Target, the ferredoxin subunit of a non-heme iron oxygenase from a Candidatus Bathyarchaeota archaeon (possibly a single domain of it): MDAGVSLESGLIRVADTSEIAVGKTKKVTAGDIEVLVANVDGNFYALDSLCTHYGGDLSEGKLEGNILTCPIHGAKFDVTNGNVVSPPTEPLDRPEIENLPTYPLKIENHGIFIKIL

Starting antibody Fv: VH: EVQLQESGPSLVKPSQTLSLTCSVTGDSVTRGFMSWIRKFPGNKLEYMGYIGRKDKTYYHPSLKSRISITRDTSKNQYYLQLNSVTTEDTATYYCARGMLKYWGQGTSVTVSS VL: DIVLTQSPATLSVTPGDSVSLSCRASQSVGNLLHWYQQKSHESPRLLIKYASTLNSGIPSRFSGSGSGTDFTLSINSVETEDFGMYFCQQPYYSPDTFGGGTKLEIK

Here is the predicted structure of the unmutated complex.
Amino acid sequence: MDAGVSLESGLIRVADTSEIAVGKTKKVTAGDIEVLVANVDGNFYALDSLCTHYGGDLSEGKLEGNILTCPIHGAKFDVTNGNVVSPPTEPLDRPEIENLPTYPLKIENHGIFIKIL
Amino acid sequence: EVQLQESGPSLVKPSQTLSLTCSVTGDSVTRGFMSWIRKFPGNKLEYMGYIGRKDKTYYHPSLKSRISITRDTSKNQYYLQLNSVTTEDTATYYCARGMLKYWGQGTSVTVSS
Amino acid sequence: DIVLTQSPATLSVTPGDSVSLSCRASQSVGNLLHWYQQKSHESPRLLIKYASTLNSGIPSRFSGSGSGTDFTLSINSVETEDFGMYFCQQPYYSPDTFGGGTKLEIK
């Protein structure tokens, strides 16, 4: 069993692919940060776990297809690239929102590896 | 273990600037989303504002002209500055994060001549 | 600003009693209503998030219900460590606001 560190520089093993069913997400720790891993039709994507609007925990959000909805103010993100696809729905007095940071991800022997930095 | 701790003066004179530090230990908070809250005598809580990603800030409208929230990622610290204080700024001050899930211990500040 | 009105202001009970605390918002906040406990000389502790979701590590005797404008925190069989202040908070509209609190005290 790997100790959570890949032989390739900068990769951190965060989960097994079996831990994240199609259409689900899992919040994992990679180094000093929490990352959200999403399984969209068998493809895995890694993103920041915090909504860029107000810091809502996206692991508590809803994933429908490739669209993740923040549970706080309803901002929607495309998990395949981190792009905002819908701004917060209410309230609009805090309209600023940014794309989610994404992280390179590698699948090797059923292990999910994420590169930080 | 991630911990938050406020520090700063316990006594500030009217018209001076209140400056507080929130020290984070056990984790890096480079991702932002740190809030400042205060509790007045009489148990009234006020959300003062927060600092988000890329140092974007949002402040309570009544404080906007005199509040500043900043950070120094190399020191793993967040700061509160409140200008032109009056006795009405006497309160216990808290830093918090995670949608107010994690709170510091609080630091009491008295504004008095 | 969204006004959160908590009632009653003070609730005197005997350990073992079950109680309900009310929080009413001046406008709908959906389910974005959180409950905190604060004991003397301590920081607030998150009890309930999203109106009804129990925060990790909180005893199951605490529960939350409601949506929109009317919210309830329930404590089933109050224990001696439960006495203190209880606050509701909404992060939906800027600025975030807190209720005035309910003091739970021993009868």

The site is made mostly of loops. It takes in the target stretch from Leu50 to Gly56, Pro71 to His73, and Arg94, along with acidic residues such as Glu34, Asp48, Glu60, Glu96 and Glu98. Antibody residues are marked HC (heavy chain) or LC (light chain) and numbered sequentially along each chain, not by an antibody scheme. All structures and effects here come from computation, and none from experiment. Each round tests a mutation on the incumbent, the best design up to that point.

## Round 1: LC D96S

LC Asp96, in CDR-L3, lies against target Tyr54, hydrogen-bonds to it and forms a salt bridge with target Arg94. Replacing it with serine is predicted to be harmful. Ser96 only grazes Tyr54, probably because its short, uncharged side chain cannot take over the polar bonds of the carboxylate. The starting design remains the incumbent.

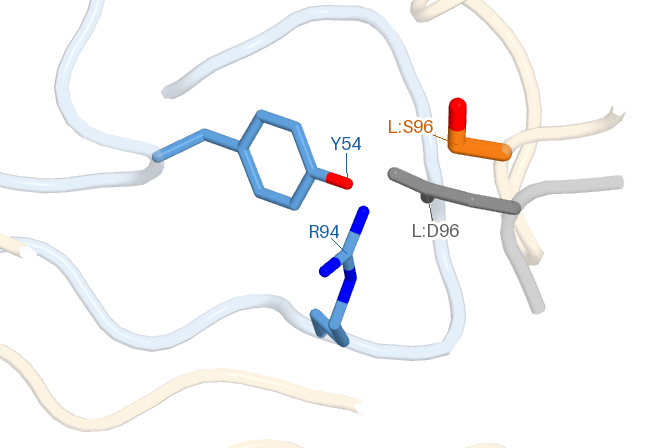
LC D96S beside target Tyr54 and Arg94, with the old side chain in gray, the new one in orange and target residues in blue. In every panel, a dashed line is a polar contact in that particular model; only those that persist from model to model count as bonds in the text.

## Round 2: HC F33Y

In CDR-H1, HC Phe33 rests on target Tyr54 and Gly55. Tyrosine here is predicted to be neutral. It keeps both contacts and adds a hydrogen bond to the backbone of target Thr52, a gain that may only repay the cost of taking the hydroxyl out of water. Phenylalanine stays.

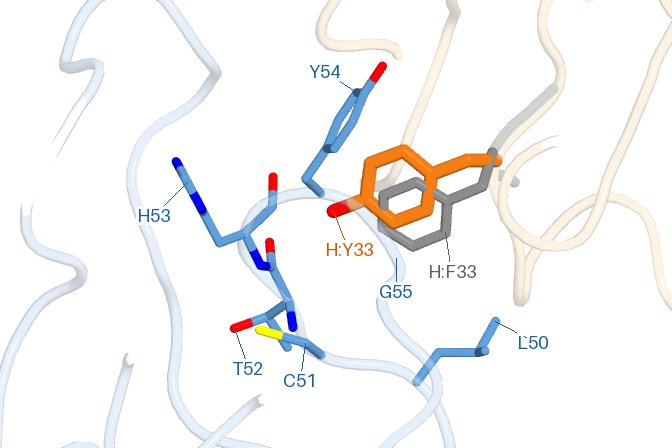
HC F33Y with the target stretch from Leu50 to Gly55.

## Round 3: LC Y50H

LC Tyr50 of CDR-L2 hydrogen-bonds to target Glu60 and nestles against Glu60, Pro71 and Ile72. The histidine variant underperforms badly in silico and is discarded. The antibody can no longer be placed reliably on the target, so there are no new contacts to interpret. Plausibly, the smaller ring cannot both cover the nonpolar residues and reach the glutamate.

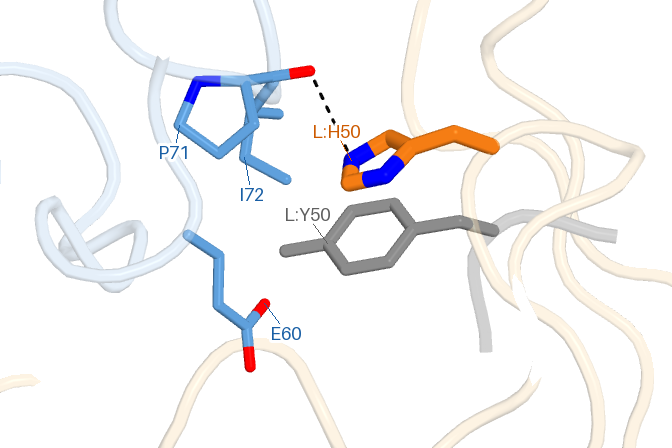
LC Y50H near target Glu60, Pro71 and Ile72.

## Round 4: LC D96L

LC Asp96, the partner of target Tyr54 and Arg94, now becomes leucine. The mutation is predicted to be harmless, though it earns no place in the incumbent. Leu96 gives up both polar bonds and just brushes Tyr54. The contacts do not explain why it fares better than serine.

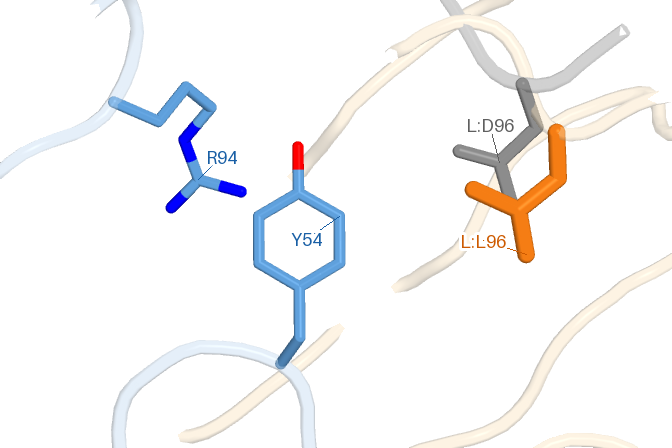
LC D96L with target Tyr54 and Arg94.

## Round 5: HC K56R

HC Lys56, in CDR-H2, makes only glancing contact with target Glu96. With arginine in its place, the design outperforms the start in silico and becomes the incumbent.

Arg56 lies along Glu96 and forms a salt bridge with target Glu98. HC Arg53 also pairs with Glu98, while HC Arg31 loses touch with target Ile33. The charge is unchanged, so the likely advantage is the longer reach and broad guanidinium group of arginine, which pairs well with carboxylates.

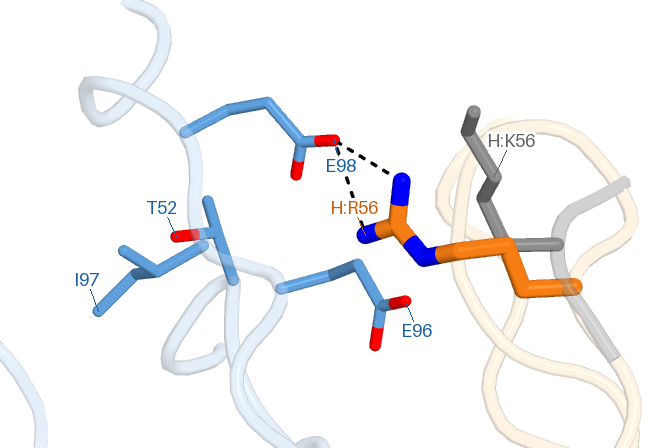
HC K56R among target Thr52, Glu96, Ile97 and Glu98.

## Round 6: LC K49F

LC Lys49 is a framework residue that touches target Glu60 and forms a salt bridge with it. Phenylalanine is predicted to be strongly deleterious, and lysine is retained.

Phe49 still meets Glu60 but cannot balance its charge, and neighboring LC Tyr50 loses both its hydrogen bond and its packing with that glutamate. A new hydrogen bond from LC Ser94 to target Arg94 does not make up the difference. Lys49 and Tyr50 appear to hold Glu60 as a unit.

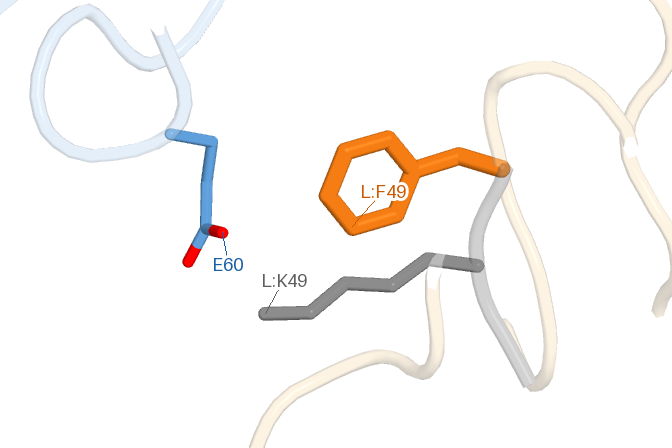
LC K49F next to target Glu60.

## Round 7: LC D96L with HC Arg56 present

Leucine again replaces LC Asp96, this time in the incumbent carrying HC Arg56, where the aspartate still bonds to target Tyr54 and Arg94. Here the mutation is predicted to be harmful and is dropped.

Leu96 makes no lasting contact with the target. HC Tyr47 also loses its hydrogen bond to Tyr54, HC Tyr58 leaves Arg94, and HC Arg53 loses its salt bridge with Glu98. These wider losses may explain the difference from round 4: a mutation tolerated in one background can be costly in another.

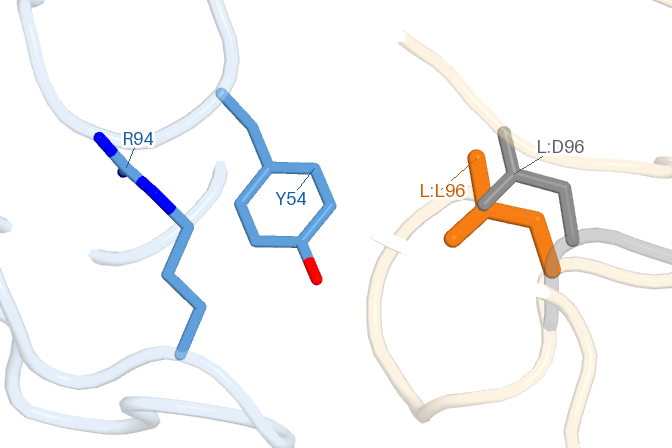
LC D96L in the HC Arg56 background, with target Tyr54 and Arg94.

## Round 8: LC Y50W

Tryptophan puts a larger ring in place of LC Tyr50, which contacts target Glu60, Pro71 and Ile72. The predicted effect is severely harmful, so tyrosine stays. As with histidine, no dependable model of the complex emerges. Since a smaller and a larger aromatic both fare poorly, the site probably needs the particular shape of tyrosine, its hydroxyl, or both.

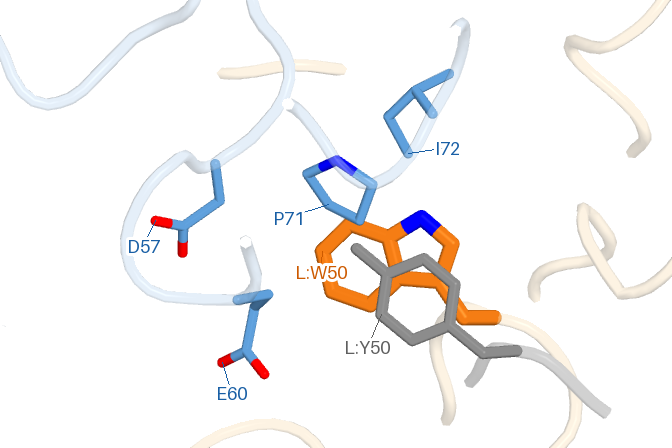
LC Y50W with target Asp57, Glu60, Pro71 and Ile72.

## Round 9: HC R56H

HC Arg56, which lies along target Glu96 and pairs with Glu98, is changed to histidine. This variant underperforms the incumbent in silico and is set aside. His56 scarcely reaches Glu98, and HC Tyr58 loses contact with target Arg94, although HC Arg31 picks up target Ile33 and Tyr103. Histidine is short and mostly uncharged at neutral pH, which probably makes it a poor partner for these glutamates.

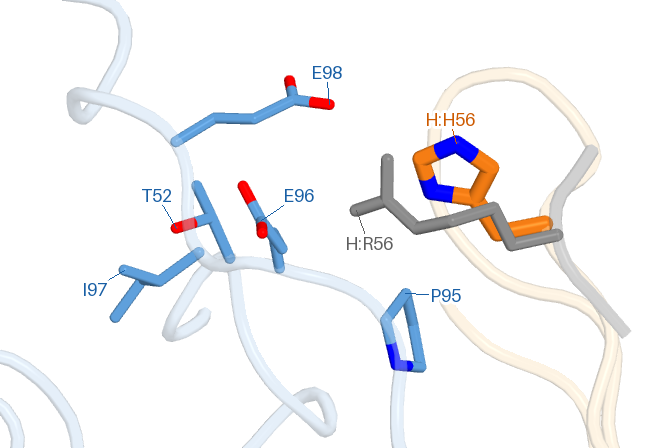
HC R56H beside target Thr52 and the stretch from Pro95 to Glu98.

## Round 10: HC D27L

HC Asp27, in CDR-H1, sits at the fringe of the interface, hardly touching target Asp32 and Ile33. Leucine is predicted to be highly beneficial, and this design takes over as the incumbent.

Leu27 settles against target Ile33 and Glu34. The mutation likely helps in two ways, by removing a negative charge near acidic residues and by giving Ile33 a hydrophobic partner. Elsewhere, HC Tyr50 gains a hydrogen bond to target Arg94. The improvement comes even though HC Arg53 and Lys54 lose their salt bridges with Glu98 and HC Met99 loses contact with Gly56.

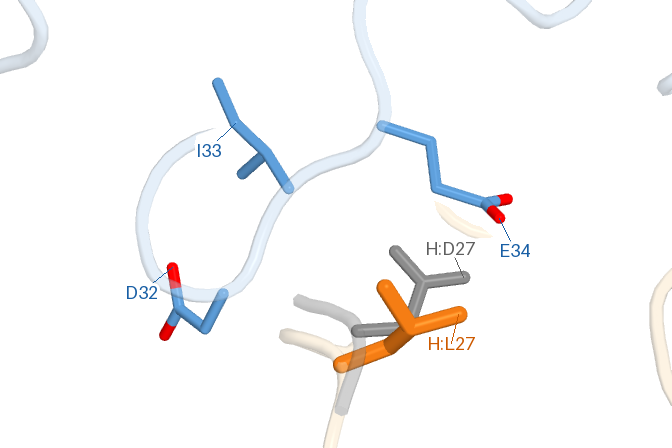
HC D27L with target Asp32, Ile33 and Glu34.

## Round 11: HC R56K

With HC Leu27 in place, HC Arg56 reverts to lysine; the arginine contacts target Glu96 and Glu98. The reversion is predicted to be deleterious, and arginine is kept.

Lys56 finds no stable partner. HC Lys54 regains its salt bridge with Glu98, and HC Ser28 and Arg53 touch target Asp32 and Pro101 respectively, but these gains fall short. The result agrees with round 5 in suggesting that positive charge alone is not enough here.

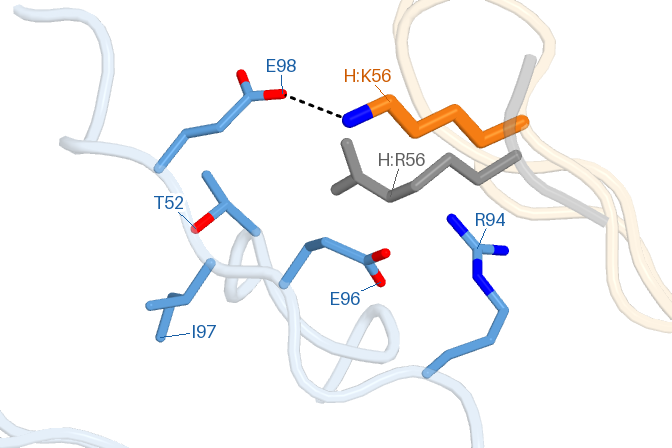
HC R56K near target Thr52, Arg94, Glu96, Ile97 and Glu98.

## Round 12: LC S94F

In the incumbent, LC Ser94 of CDR-L3 touches target Pro91. Phenylalanine is predicted to be helpful and is carried forward.

Phe94 lies against target Arg94, where an aromatic ring can cover the aliphatic stem or attract the cationic tip, either of which could account for the gain. HC Tyr58 adds a hydrogen bond to target Glu96, and LC Asp96 packs against Tyr54. In exchange, LC Pro91 loses its backbone hydrogen bond to target His73, and LC Tyr93 leaves Glu90.

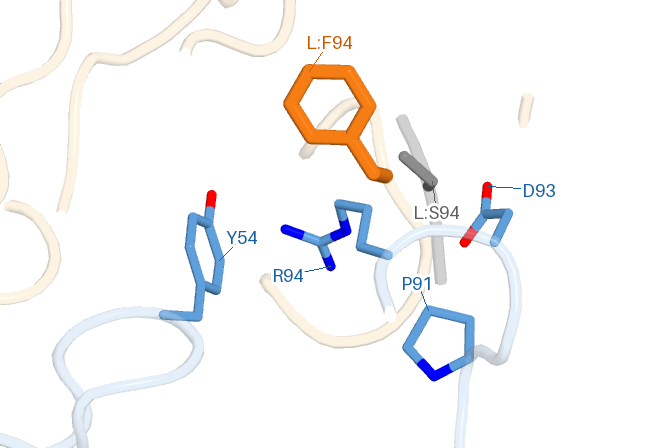
LC S94F with target Tyr54, Pro91, Asp93 and Arg94.

## Round 13: HC Y50A

HC Tyr50, in CDR-H2, touches target Tyr54 and hydrogen-bonds to Arg94. Cutting it back to alanine is predicted to be neutral, which leaves the incumbent unchanged.

Ala50 has no persistent contact, but other residues seem to compensate. HC Tyr58 now meets Tyr54, the LC Tyr92 backbone bonds to Arg94, and HC Arg97 pairs with target Glu34. Meanwhile HC Phe33 loses target Thr52 and His53, and Tyr58 loses its bond to Glu96. A well-connected residue can thus be dispensable.

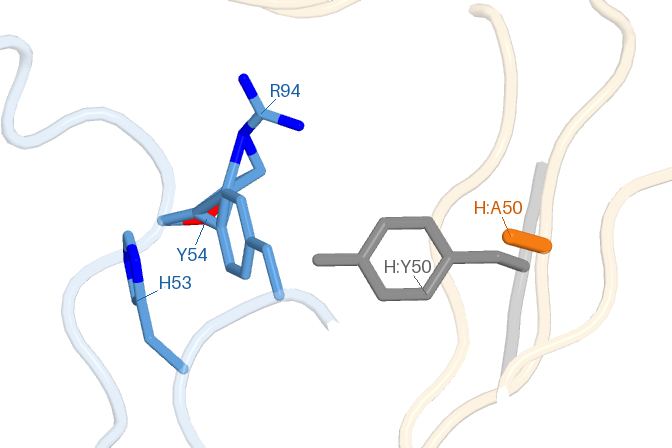
HC Y50A beside target His53, Tyr54 and Arg94.

## Round 14: HC Y102G

HC Tyr102, at the end of CDR-H3, only skims target Glu34. Glycine is predicted to be harmless but no better, and is not adopted. Gly102 stays clear of the target, while HC Arg97 and Lys101 form salt bridges with target Glu34 and Asp57 respectively. The ring probably contributes little, and the added ion pairs bring no net gain.

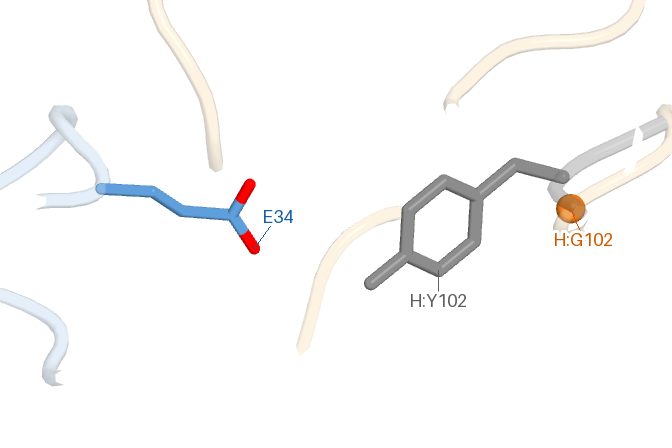
HC Y102G near target Glu34.

## Round 15: HC L27D

HC Leu27, resting on target Ile33 and Glu34, returns to aspartate. The revertant underperforms in silico, so leucine remains. Asp27 again makes only faint contact with Asp32 and Ile33, and HC Arg31 loses target Pro101, although HC Arg53 recovers its salt bridge with Glu98. This supports the inference from round 10 that a nonpolar side chain suits this edge better than an acid.

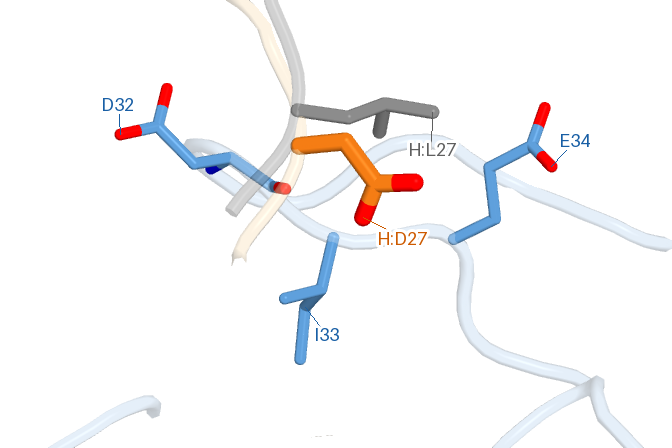
HC L27D with target Asp32, Ile33 and Glu34.

## Round 16: HC G26L

HC Gly26, in CDR-H1, is in marginal contact with target Asp32. Leucine at this position is predicted to be neutral, and glycine stays. Leu26 merely brushes target Gly31 and Asp32, while HC Arg97 gains a salt bridge with Glu34. Unlike its neighbor at position 27, it apparently finds little surface to bury.

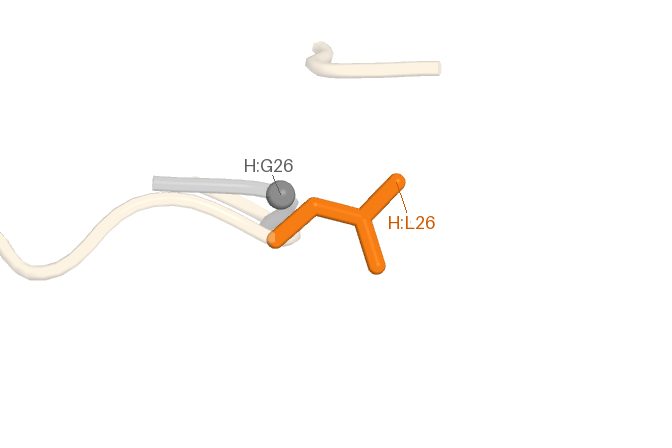
HC G26L, with no target residue close enough to be drawn.

## The final design

The best design carries HC D27L, HC K56R and LC S94F. It far outperforms the start in silico, and its interface is modelled with confidence.

Final sequence: VH: EVQLQESGPSLVKPSQTLSLTCSVTGLSVTRGFMSWIRKFPGNKLEYMGYIGRKDRTYYHPSLKSRISITRDTSKNQYYLQLNSVTTEDTATYYCARGMLKYWGQGTSVTVSS VL: DIVLTQSPATLSVTPGDSVSLSCRASQSVGNLLHWYQQKSHESPRLLIKYASTLNSGIPSRFSGSGSGTDFTLSINSVETEDFGMYFCQQPYYFPDTFGGGTKLEIK

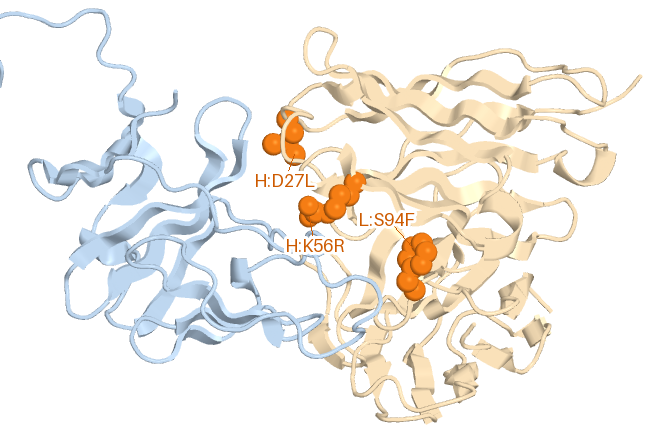
The whole final complex, with the target in pale blue, the antibody in pale orange and side chains that differ from the start as orange spheres.

## What this target wants

The predictions favor LC Lys49 and Tyr50 together at target Glu60, with the tyrosine also covering Pro71 and Ile72. These are the most sensitive positions tested. They also favor hydrophobic leucine at HC 27 against Ile33, arginine at HC 56 for Glu96 and Glu98, and aromatic phenylalanine at LC 94 against Arg94.

Around target Tyr54, aspartate is the safest choice at LC 96, and HC 33 accepts either phenylalanine or tyrosine. HC Tyr47 and Met99 also contact Tyr54, but their importance is untested. HC positions 26, 50 and 102 each tolerate the replacement tried, without predicted benefit.

The computed results argue against an acid at HC 27, lysine or histidine at HC 56, serine or leucine at LC 96, phenylalanine at LC 49, and histidine or tryptophan at LC 50. Extra hydrogen bonds and salt bridges do not reliably help. The predicted gains come from fitting lightly engaged positions to the surface opposite them while leaving the pair at Glu60 intact.